Mutating a minibinder against a PRTase-CE domain-containing protein

The target was a PRTase-CE domain-containing protein from Hyphomicrobiales: MRQELAESLLAKVMNWNAVKFGEEYARLNRIAILKYDEYQQFSPGRKFIESLVLWLRQFRTTGEREIAYEWMMKRLVFISSIEMRQLVESSYHDFVRPRLLDRAAAKLNCRPYEVRRITDSAEFKSSRRRSLFLGLSDGSRMDTFRRSAGLDNEQVWQAYEIGDFKAAGFLEDLRKSEQDEEARFESVFLIDDFTASGTSYFRMEAGQPKGKVFKAIDQIHQHEQFISPDCQFYLILYVATQRSLDYLREQLTPYFESIGRTPPVPIAIYTLSEETAADLGRQPDAAFMALVLGDDYYRKRGMDSHELKGGTEDMKRGYAGCSLPVVLVHNTPNNSLYLLWANEPDSVRGLFPRITRHKDA

The starting design was a 76-residue minibinder: MTIRVVFSDKAELLDGALRAVEANGIRVEKDDLALFIFALQRAYFSSSFDEPLTIALRLEDLDGRDHDFINERRER

Computed backbone of the complex, before any changes:
Amino acid sequence: MRQELAESLLAKVMNWNAVKFGEEYARLNRIAILKYDEYQQFSPGRKFIESLVLWLRQFRTTGEREIAYEWMMKRLVFISSIEMRQLVESSYHDFVRPRLLDRAAAKLNCRPYEVRRITDSAEFKSSRRRSLFLGLSDGSRMDTFRRSAGLDNEQVWQAYEIGDFKAAGFLEDLRKSEQDEEARFESVFLIDDFTASGTSYFRMEAGQPKGKVFKAIDQIHQHEQFISPDCQFYLILYVATQRSLDYLREQLTPYFESIGRTPPVPIAIYTLSEETAADLGRQPDAAFMALVLGDDYYRKRGMDSHELKGGTEDMKRGYAGCSLPVVLVHNTPNNSLYLLWANEPDSVRGLFPRITRHKDA
Amino acid sequence: MTIRVVFSDKAELLDGALRAVEANGIRVEKDDLALFIFALQRAYFSSSFDEPLTIALRLEDLDGRDHDFINERRER
């Protein structure tokens, strides 16, 4: 759809006069160019205004269209490529580096705020080199993380790609670099991009630990010579809800204690407060949730095995009822409200349609 | 230069900030503007705003590419 046609259709769909259209379009076009046009799962040639027109016209009344438009304008959380890159870079400087300074300060028997003394020391260089950084998914952007932090290839990897040969190579490179045949990694930073419920990272199913964090820890423990007895684990999310951080802290604590390790306190660079989730008790969420929770704008379908683990009867409020207004530049998490991410062209259309691996195959 | 933006919700925050930059003839690189707006978004969604907030925006004097906001619509 050409932009000029989309502009004309937007005014018609919303029943806006020329004055109202001029005001709203100026606002929309500024933010679309800055952020929303970057959404990677739009069809080739589609931009945000075109998606917005298609999204709004599916609602049967002008009143419903105004409700959806107002909600989107006030509540949408979109994270663009440059914004995610800033979070990636901040994770090293704001979280990782202070932890490395702390470990080095302990070795030097000085205070962490003596930054020049610590930074110039062999102890800091060693603490930094004895750190391992593991991405838990492709969304972790570990190449960007590595380059922004000035880290070696031999200490940055994808957790799901570590096997016996790779682990041995990392350890051998560490020992050569440190000139110490007994060297082991002293810090392990587990890194990923987004969580809303936390369950994909760690959960107990029928008494068995599951999730990306568990898998990473299990892989590391298959190579016990790999890490030191006092190795500290850290969990960093670029974006997370407060709900998910609380959940992960509660779930990870007994697990790490059961394996004789200090539990990490999970952190997010960008923590979304509890108020971020759609709330029936306040506007504009209450009005929009009437559309979300009704059947007019929801395609009835069976739920797949992943969706069922969220414990809800449907996906109207998103996975695990997270009810989020969140869109990431590369895809919309299914933790967000269904009306944001629906991808059923002949039934219900999302503003930022989600692509799943099974549908792509 | 100090620009004051008063807001009580995200839409007011983002629109007010963008209009203030435009109305004062301030040119900012697209990425810098996006990151500024992102910082405002983070402030809103990371905490509770019980009262309207005023954000003082201090901008550097315009120089070179830091002032070209519009060129991304050009085809090259």
């Amino acid at each position: 759809m050409r932009q000029e046609l989309a502009e004309s259709l937007l005014a018609k769909v919303m029943n806006w006069n020329a004055v109202k259209f001029g005001e709203e379009y100026a606002r929309l076009n500024r933010i679309a160019i800055l952020k929303y046009d970057e959404y990677q799962q739009f069809s080739p040639g589609r931009k945000f205004i075109e998606s917005l027109v298609l999204w709004l016209r599916q609602f049967r009344t002008t009143g419903e269209r105004e409700i959806a438009y107002e909600w989107m304008m006030k509540r949408l959380v979109f994270i663009s490529s440059i914004e995610m890159r800033q979070l990636v870079e901040s994770s090293y400087h704001d979280f990782v580096r202070p932890r490395l300074l702390d470990r080095a300060a302990a070795k030097l028997n000085c205070r962490p705020y003596e930054v020049r003394r610590i930074t110039d020391s062999a102890e800091f260089k060693s603490s930094r080199r004895r750190s391992l950084f593991l991405g838990l998914s492709d969304g972790s952007r570990m190449d960007t993380f590595r380059r922004s932090a000035g880290l070696d290839n031999e200490q940055v990897w994808q957790a799901y790609e570590i096997g016996d040969f790779k682990a041995a190579g990392f350890l051998e490179d560490l020992r050569k670099s440190e000139q110490d045949e007994e060297a082991r990694f002293e810090s392990v930073f587990l890194i990923d991009d987004f969580t809303a419920s936390g369950t994909s990272y760690f959960r107990m199913e029928a008494g068995q630990p599951k999730g990306k964090v568990f898998k990473a820890i299990d892989q590391i423990h298959q190579h016990e010579q790999f890490i030191s007895p006092d190795c500290q684990f850290y969990l960093i999310l670029y974006v997370a809800t407060q709900r998910s951080l609380d959940y992960l802290r509660e779930q990870l604590t007994p697990y790490f204690e059961s394996i004789g390790r200090t539990p990490p306190v999970p952190i997010a660079i960008y923590t979304l407060s509890e108020e971020t989730a759609a709330d029936l008790g306040r506007q504009p969420d209450a009005a929009f949730m009437a559309l979300v929770l009704g059947d007019d704008y929801y395609r009835k379908r069976g739920m797949d095995s992943h969706e069922l683990k969220g414990g809800t009867e449907d996906m109207k409020r998103g996975y695990a009822g997270c009810s989020l207004p969140v869109v990431l530049v590369h895809n919309t998490p299914n933790n967000s409200l269904y009306l944001l991410w629906a991808n059923e062209p002949d039934s219900v259309r999302g503003l930022f349609p989600r692509i799943t691996r099974h549908k792509d195959a | 230069m100090t620009i004051r933006v008063v807001f009580s919700d995200k839409a007011e925050l983002l629109d007010g900030a963008l209009r203030a930059v435009e109305a004062n003839g301030i040119r900012v690189e697209k990425d810098d503007l996006a990151l500024f707006i992102f910082a405002l978004q983070r402030a809103y969604f990371s905490s509770s705003f019980d009262e309207p907030l005023t954000i003082a925006l201090r901008l550097e004097d315009l120089d070179g590419r830091d002032h070209d906001f519009i060129n991304e619509r050009r085809e090259r």

All structures and outcomes were computed rather than measured, with each effect judged by comparing predicted interfaces.

1. The first candidate combined R42F and R73E. Arg42, on the binder's second helix, lay against target Tyr270 and hydrogen-bonded to the backbone of target Ile269, while Arg73, on its third strand, had no lasting contact. Introduced into this binder, the pair was a large setback for predicted binding, and the starting sequence remained the working design. The candidate could not be placed reliably on the target. A phenylalanine side chain cannot donate that hydrogen bond, which may have mattered, but the effects of the two mutations could not be separated.

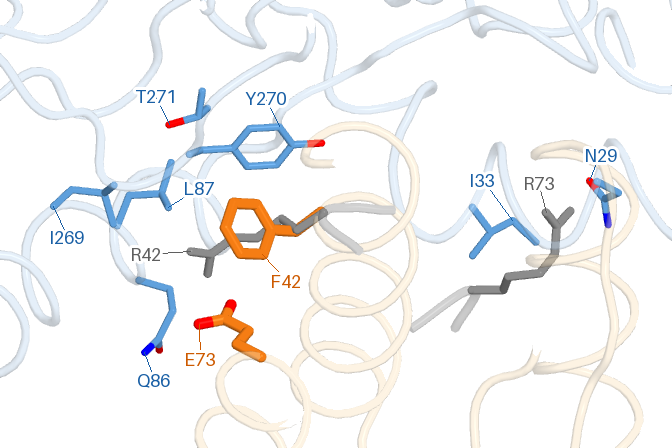
R42F and R73E, with old side chains in gray, new ones in orange, and target residues including Ile269, Tyr270 and Thr271 in blue. Throughout, dashed lines are the polar contacts of just the one model drawn; the text goes by what most predictions agree on, which may be fewer bonds.

2. Next came L33I and L35F, both on the second helix. Binder Leu33 touched target Leu34, and binder Leu35 rested on target Ile82, Glu83 and Gln86. On evaluation, this candidate was predicted to bind more weakly than the working design, and it was set aside. Its position was too uncertain to read new contacts. Both mutations kept the side chains hydrophobic, so the trouble may have been shape, either the branch near the backbone in isoleucine or the bulk of the ring.

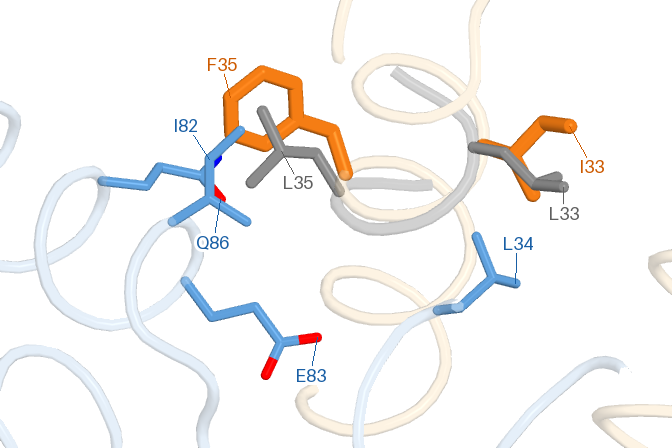
L33I and L35F, with target Leu34, Ile82, Glu83 and Gln86.

3. L18E changed a leucine on the binder's first helix that leaned on target Arg30. Predicted binding after L18E was far worse than that of the working design, so the leucine stayed. No dependable model of the complex emerged. Glutamate beside arginine might suggest a salt bridge, but arginine also has a hydrocarbon stem, and this spot probably suited a nonpolar partner better than a charge that had to shed water.

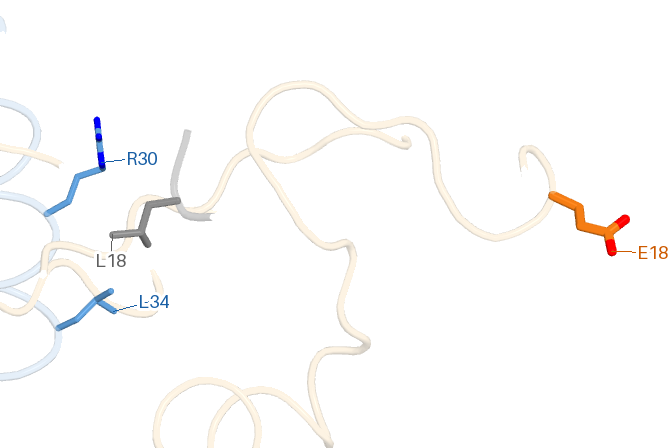
L18E laid onto the earlier design's pose, with target Arg30 and Leu34.

4. One position along, R19Y replaced a binder arginine whose positive charge sat close to that of target Arg30. In the R19Y variant, modelled recognition of the target was far poorer, and the mutation was dropped. With no trustworthy placement, there were no contacts to explain why. Removing an apparent repulsion was not enough, at least with tyrosine as the replacement.

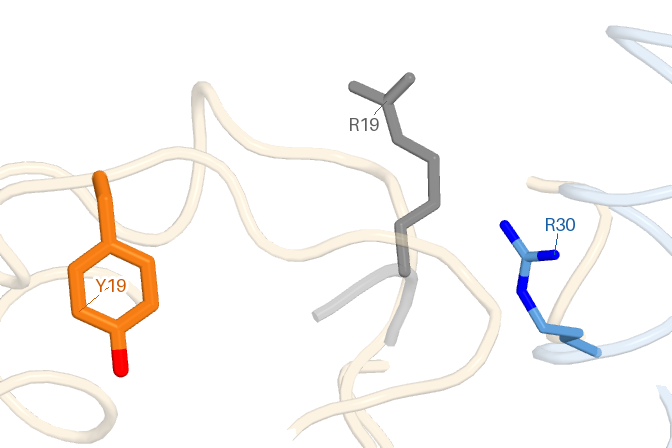
R19Y overlaid on the earlier design's pose, beside target Arg30.

5. V6E put a charge on the binder's first strand, where Val6 made no consistent contact with the target. Introduced into this binder, V6E was an improvement for predicted binding, and the candidate became the working design. Glu6 did not engage the target either, although binder Leu18 now reached target Leu34. The effect was presumably indirect, perhaps a small change in how the first helix sat.

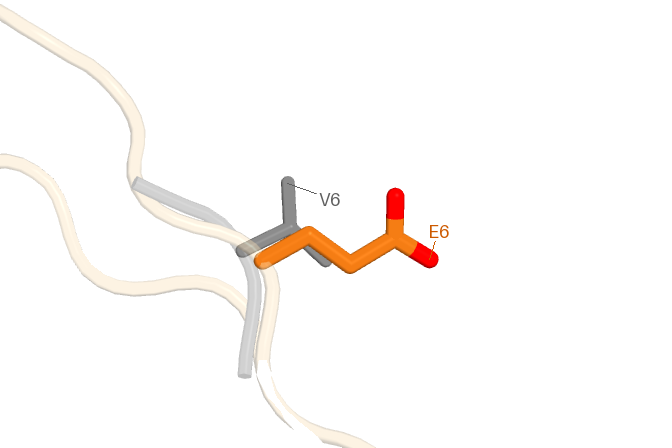
V6E, with no target residue near enough to be drawn.

6. The next candidate paired L14F with F49L. Leu14, on the first helix, only grazed target Ile31, and Phe49, in a binder loop, had no regular partner. Once evaluated, this binder was expected to bind more weakly than the working design, and neither mutation was kept. Phe14 pressed on target Arg30 and Ile31, while Leu49 lay against target Glu275 and hydrogen-bonded to it through its own backbone. Despite other gains, binder Asp15 lost its salt bridge to target Arg30, and binder Leu18 left target Leu34. The new contacts may have displaced more useful ones, though either mutation could have been responsible.

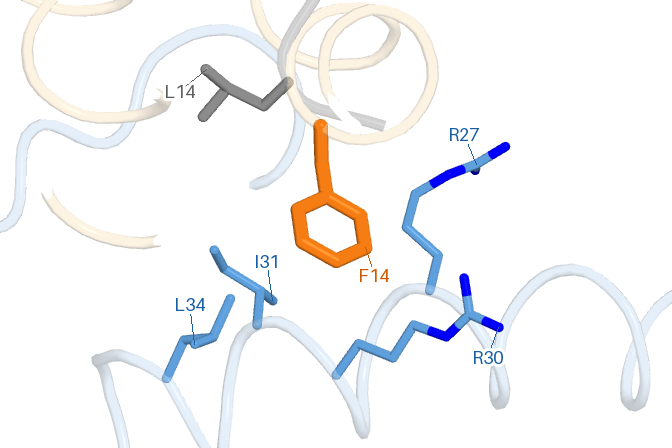
L14F, with target Arg27, Arg30, Ile31 and Leu34.

7. D15Q and D31Y each removed a negative charge from the binder. Asp15, on the first helix, formed salt bridges with target Arg27 and Arg30, and Asp31, on the second, touched target Ile82. Computed binding after these mutations was far worse than that of the working design, which stayed as it was. Tyr31 still touched Ile82, but Gln15 had no stable contact, and binder Glu22 also lost its salt bridge to Arg30. Lost charge pairing with the target's arginines seemed the likeliest cause, although D15Q was not tested alone.

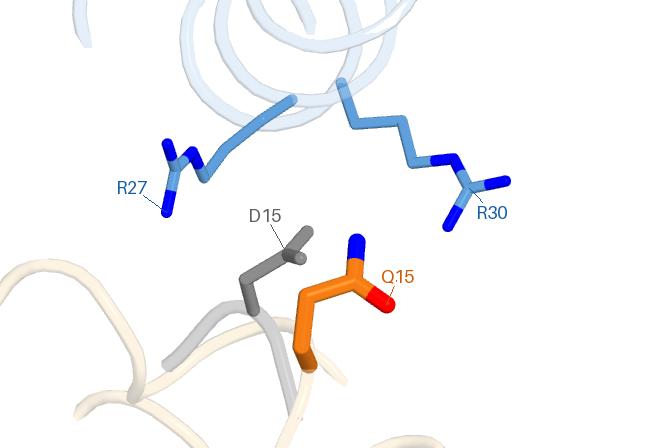
D15Q, with target Arg27 and Arg30.

8. Then came I3P with A34S. Ile3, in a loop near the binder's amino terminus, had no persistent target contact, and Ala34, on the second helix, brushed target Leu34, Ile82 and Glu83. In this variant, predicted recognition of the target was far better, and both mutations joined V6E in the working design. Pro3 still had no partner, and Ser34 brushed the same residues. The gains lay elsewhere: binder Ala11 met target Lys74, and the backbones of binder Phe45 and Ser47 hydrogen-bonded to target Thr276 and Ser273, respectively. Proline may have stiffened its loop, or serine may have suited its partly polar surroundings, but the contacts did not single out either.

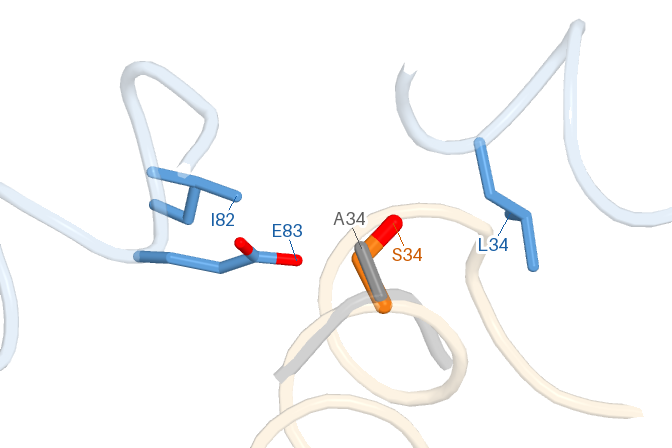
A34S, with target Leu34, Ile82 and Glu83.

9. A11T and F49E were tried together. Ala11, on the first helix, nestled against target Met73 and Lys74, and binder Phe49 by now lay on target Arg75, Glu275 and Arg282. Introduced into the working design, the pair was a major setback for modelled binding and was discarded. Thr11 hydrogen-bonded to the Met73 backbone but no longer touched Lys74, and Glu49 sat near the like charge of Glu275. Binder Lys10 lost its bond to Met73, and binder Asp9 and Asp15 lost their respective salt bridges to target Lys74 and Arg27. Crowding at position 11, repulsion at position 49, or both could have accounted for this.

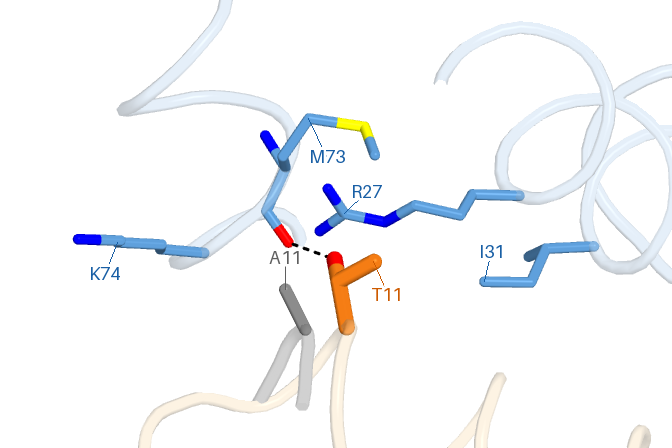
A11T, with target Arg27, Ile31, Met73 and Lys74.

10. L14F was then made alone, at the first-helix leucine that skimmed target Ile31. On evaluation, this binder was predicted to bind far more weakly than the working design, so Leu14 stayed. The ring made fuller contact with Ile31, and binder Ser34 gained a hydrogen bond to target Glu83. However, binder Lys10 lost its bond to the backbone of target Met73, and binder Leu18 and Arg19 no longer rested on target Leu34 and Arg30. The larger side chain probably improved its own contact at the expense of the rest of the helix.

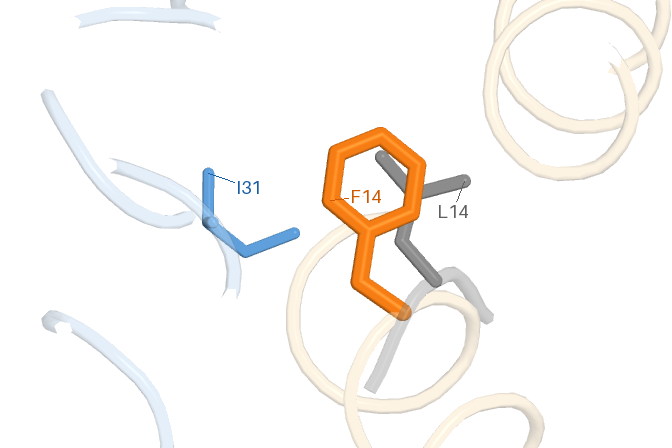
L14F, with target Ile31.

11. S48G removed a side chain in the loop after the binder's second helix, where Ser48 hydrogen-bonded to target Glu275. Predicted binding after S48G was much worse than that of the working design, and the serine was retained. Gly48 hardly reached Glu275. Farther away, binder Ala11 left target Lys74, binder Asp15 lost its salt bridge to target Arg27, and binder Gln41 lost its bond to the backbone of target Phe78. Both the missing hydroxyl and a more flexible loop may have contributed.

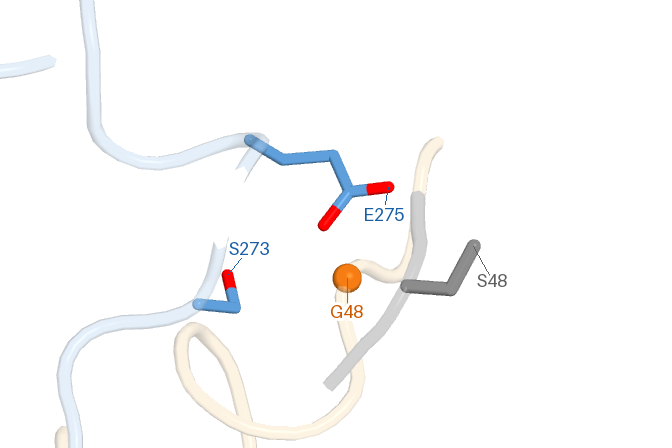
S48G, with target Ser273 and Glu275.

12. Another candidate combined L14F with I70V. Binder Leu14 lightly touched target Ile31, and Ile70, on the third strand, had no sustained contact. In this variant, computed recognition of the target was far poorer, and the working design was unchanged. Phe14 settled on Ile31 and Val70 found no partner, while binder Ala11, Arg19 and Phe49 lost their packing against target Lys74, Arg30 and Arg75, respectively. Since L14F alone had also fared badly, the ring was the likely cause.

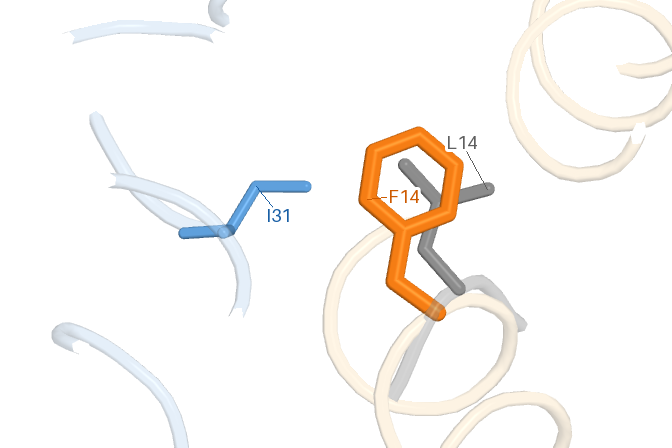
L14F in the candidate that also carried I70V, with target Ile31.

13. A56R placed a long, charged side chain on the binder's second strand, where Ala56 had no regular contact with the target. Introduced into this binder, A56R was a roughly neutral change for predicted binding and was not carried forward. Arg56 did not engage the target either, which probably explained why it was tolerated.

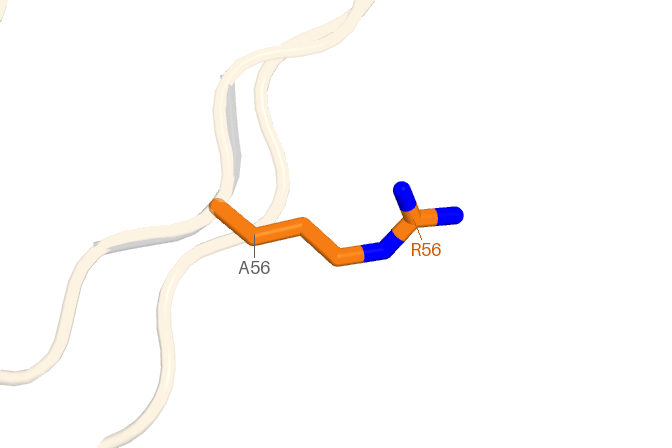
A56R, with no target residue close enough to appear.

14. S47Y changed a binder loop serine whose backbone hydrogen-bonded to target Ser273. When evaluated, this candidate was expected to bind far more weakly than the working design, and it was dropped. Tyr47 lacked that bond and merely grazed target Glu275. Binder Gln41 and Phe45 lost their hydrogen bonds to target Phe78 and Thr276, and binder Asp15 lost its salt bridge to target Arg27. Even a backbone contact can depend on the side chain, and the bulky ring may have kept this loop from lying close.

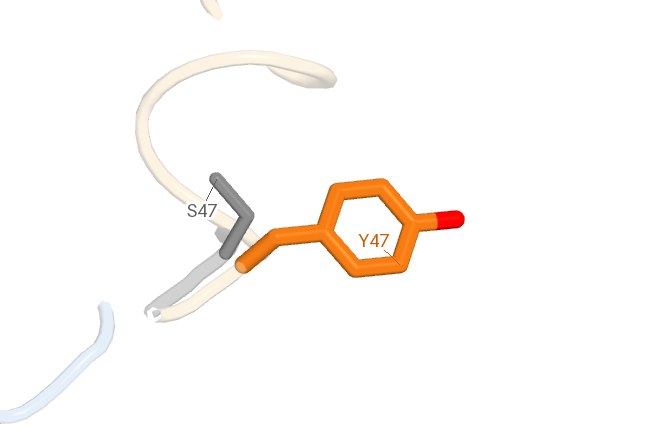
S47Y, with no target residue within drawing distance.

15. R42K kept the positive charge at the second-helix position where arginine lay on target Tyr270 and bonded to the backbone of target Ile269. Modelled binding after R42K was far worse than that of the working design, so the arginine stayed. Lys42 still touched Tyr270 but lacked the hydrogen bond, and binder Asp9, Lys10 and Ala11 lost interactions with target Met73 and Lys74. The position probably needed the reach and hydrogen-bonding geometry of arginine's guanidinium group, which neither lysine nor the earlier phenylalanine offered.

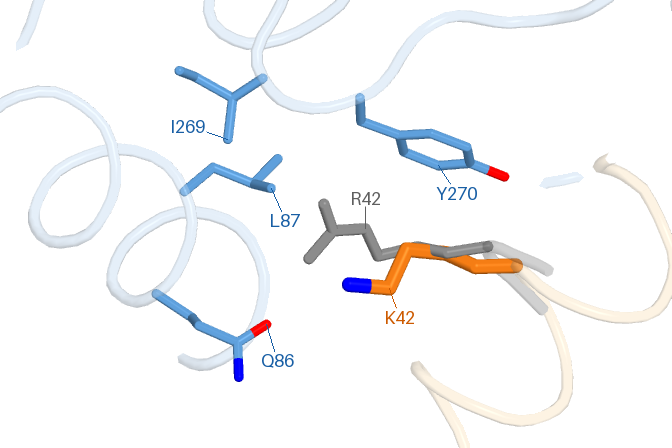
R42K, with target Gln86, Leu87, Ile269 and Tyr270.

16. A56R was also paired with D66V, on the binder's second and third strands, where neither original residue held a contact with the target. In this variant, predicted recognition of the target was essentially intact, and the working design was left in place. Neither Arg56 nor Val66 picked up a partner, suggesting that both positions lay outside the binding surface.

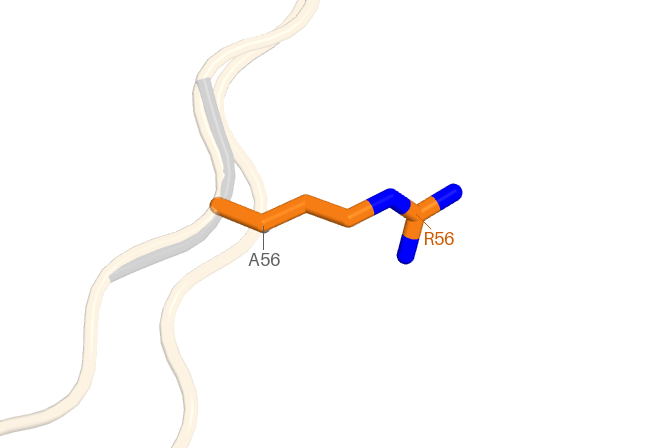
A56R in the candidate that also carried D66V, with no target residue near enough to show.

The best design overall carried I3P, V6E and A34S. It was predicted to bind far better than the starting design, and its interface was modelled with confidence.

Its sequence was: MTPRVEFSDKAELLDGALRAVEANGIRVEKDDLSLFIFALQRAYFSSSFDEPLTIALRLEDLDGRDHDFINERRER

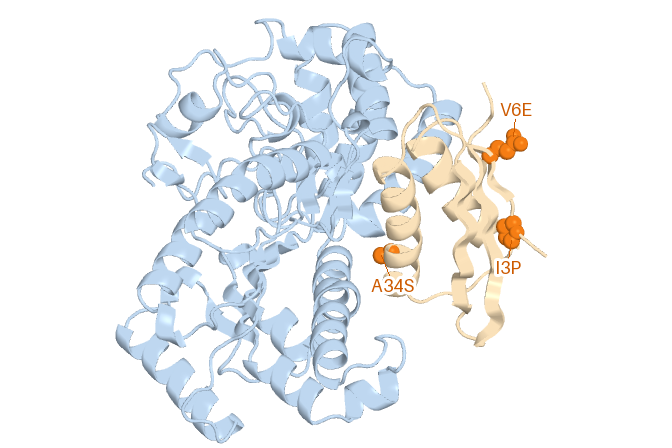
The whole final complex, with the target in pale blue, the binder in pale orange and the side chains that differ from the start as orange spheres.

So what did this target want from a binder? Around the binder's first helix, the predictions favored acidic side chains facing the target's basic ones: Asp9 at target Lys74, Asp15 at target Arg27 and Arg30, and Glu22 at target Arg30. They preferred leucine to phenylalanine at position 14, leucine to glutamate at 18, and arginine to tyrosine at 19. Binder Lys10 bonded to the target backbone, and a small residue seemed to suit position 11, although that was not tested alone.

On the binder's second helix, the favored design set hydrophobic Leu33, Leu35, Phe38 and Phe45 against target Leu34, Ile82, Ile79 and Val77, respectively, while binder Gln41, Arg42 and Ser46 hydrogen-bonded to the target backbone. Single mutations supported arginine at 42 and small, polar serines at 47 and 48. The case for aromatic Phe49 rested on its contacts and on paired mutations.

The predictions argued against extra bulk at binder positions 14 and 47, lysine at 42 and glycine at 48, and less directly against losing the acid at 15 or adding one beside target Glu275. They favored keeping the main contact residues intact, and the gains came from mutations at the edge of the interface or away from it.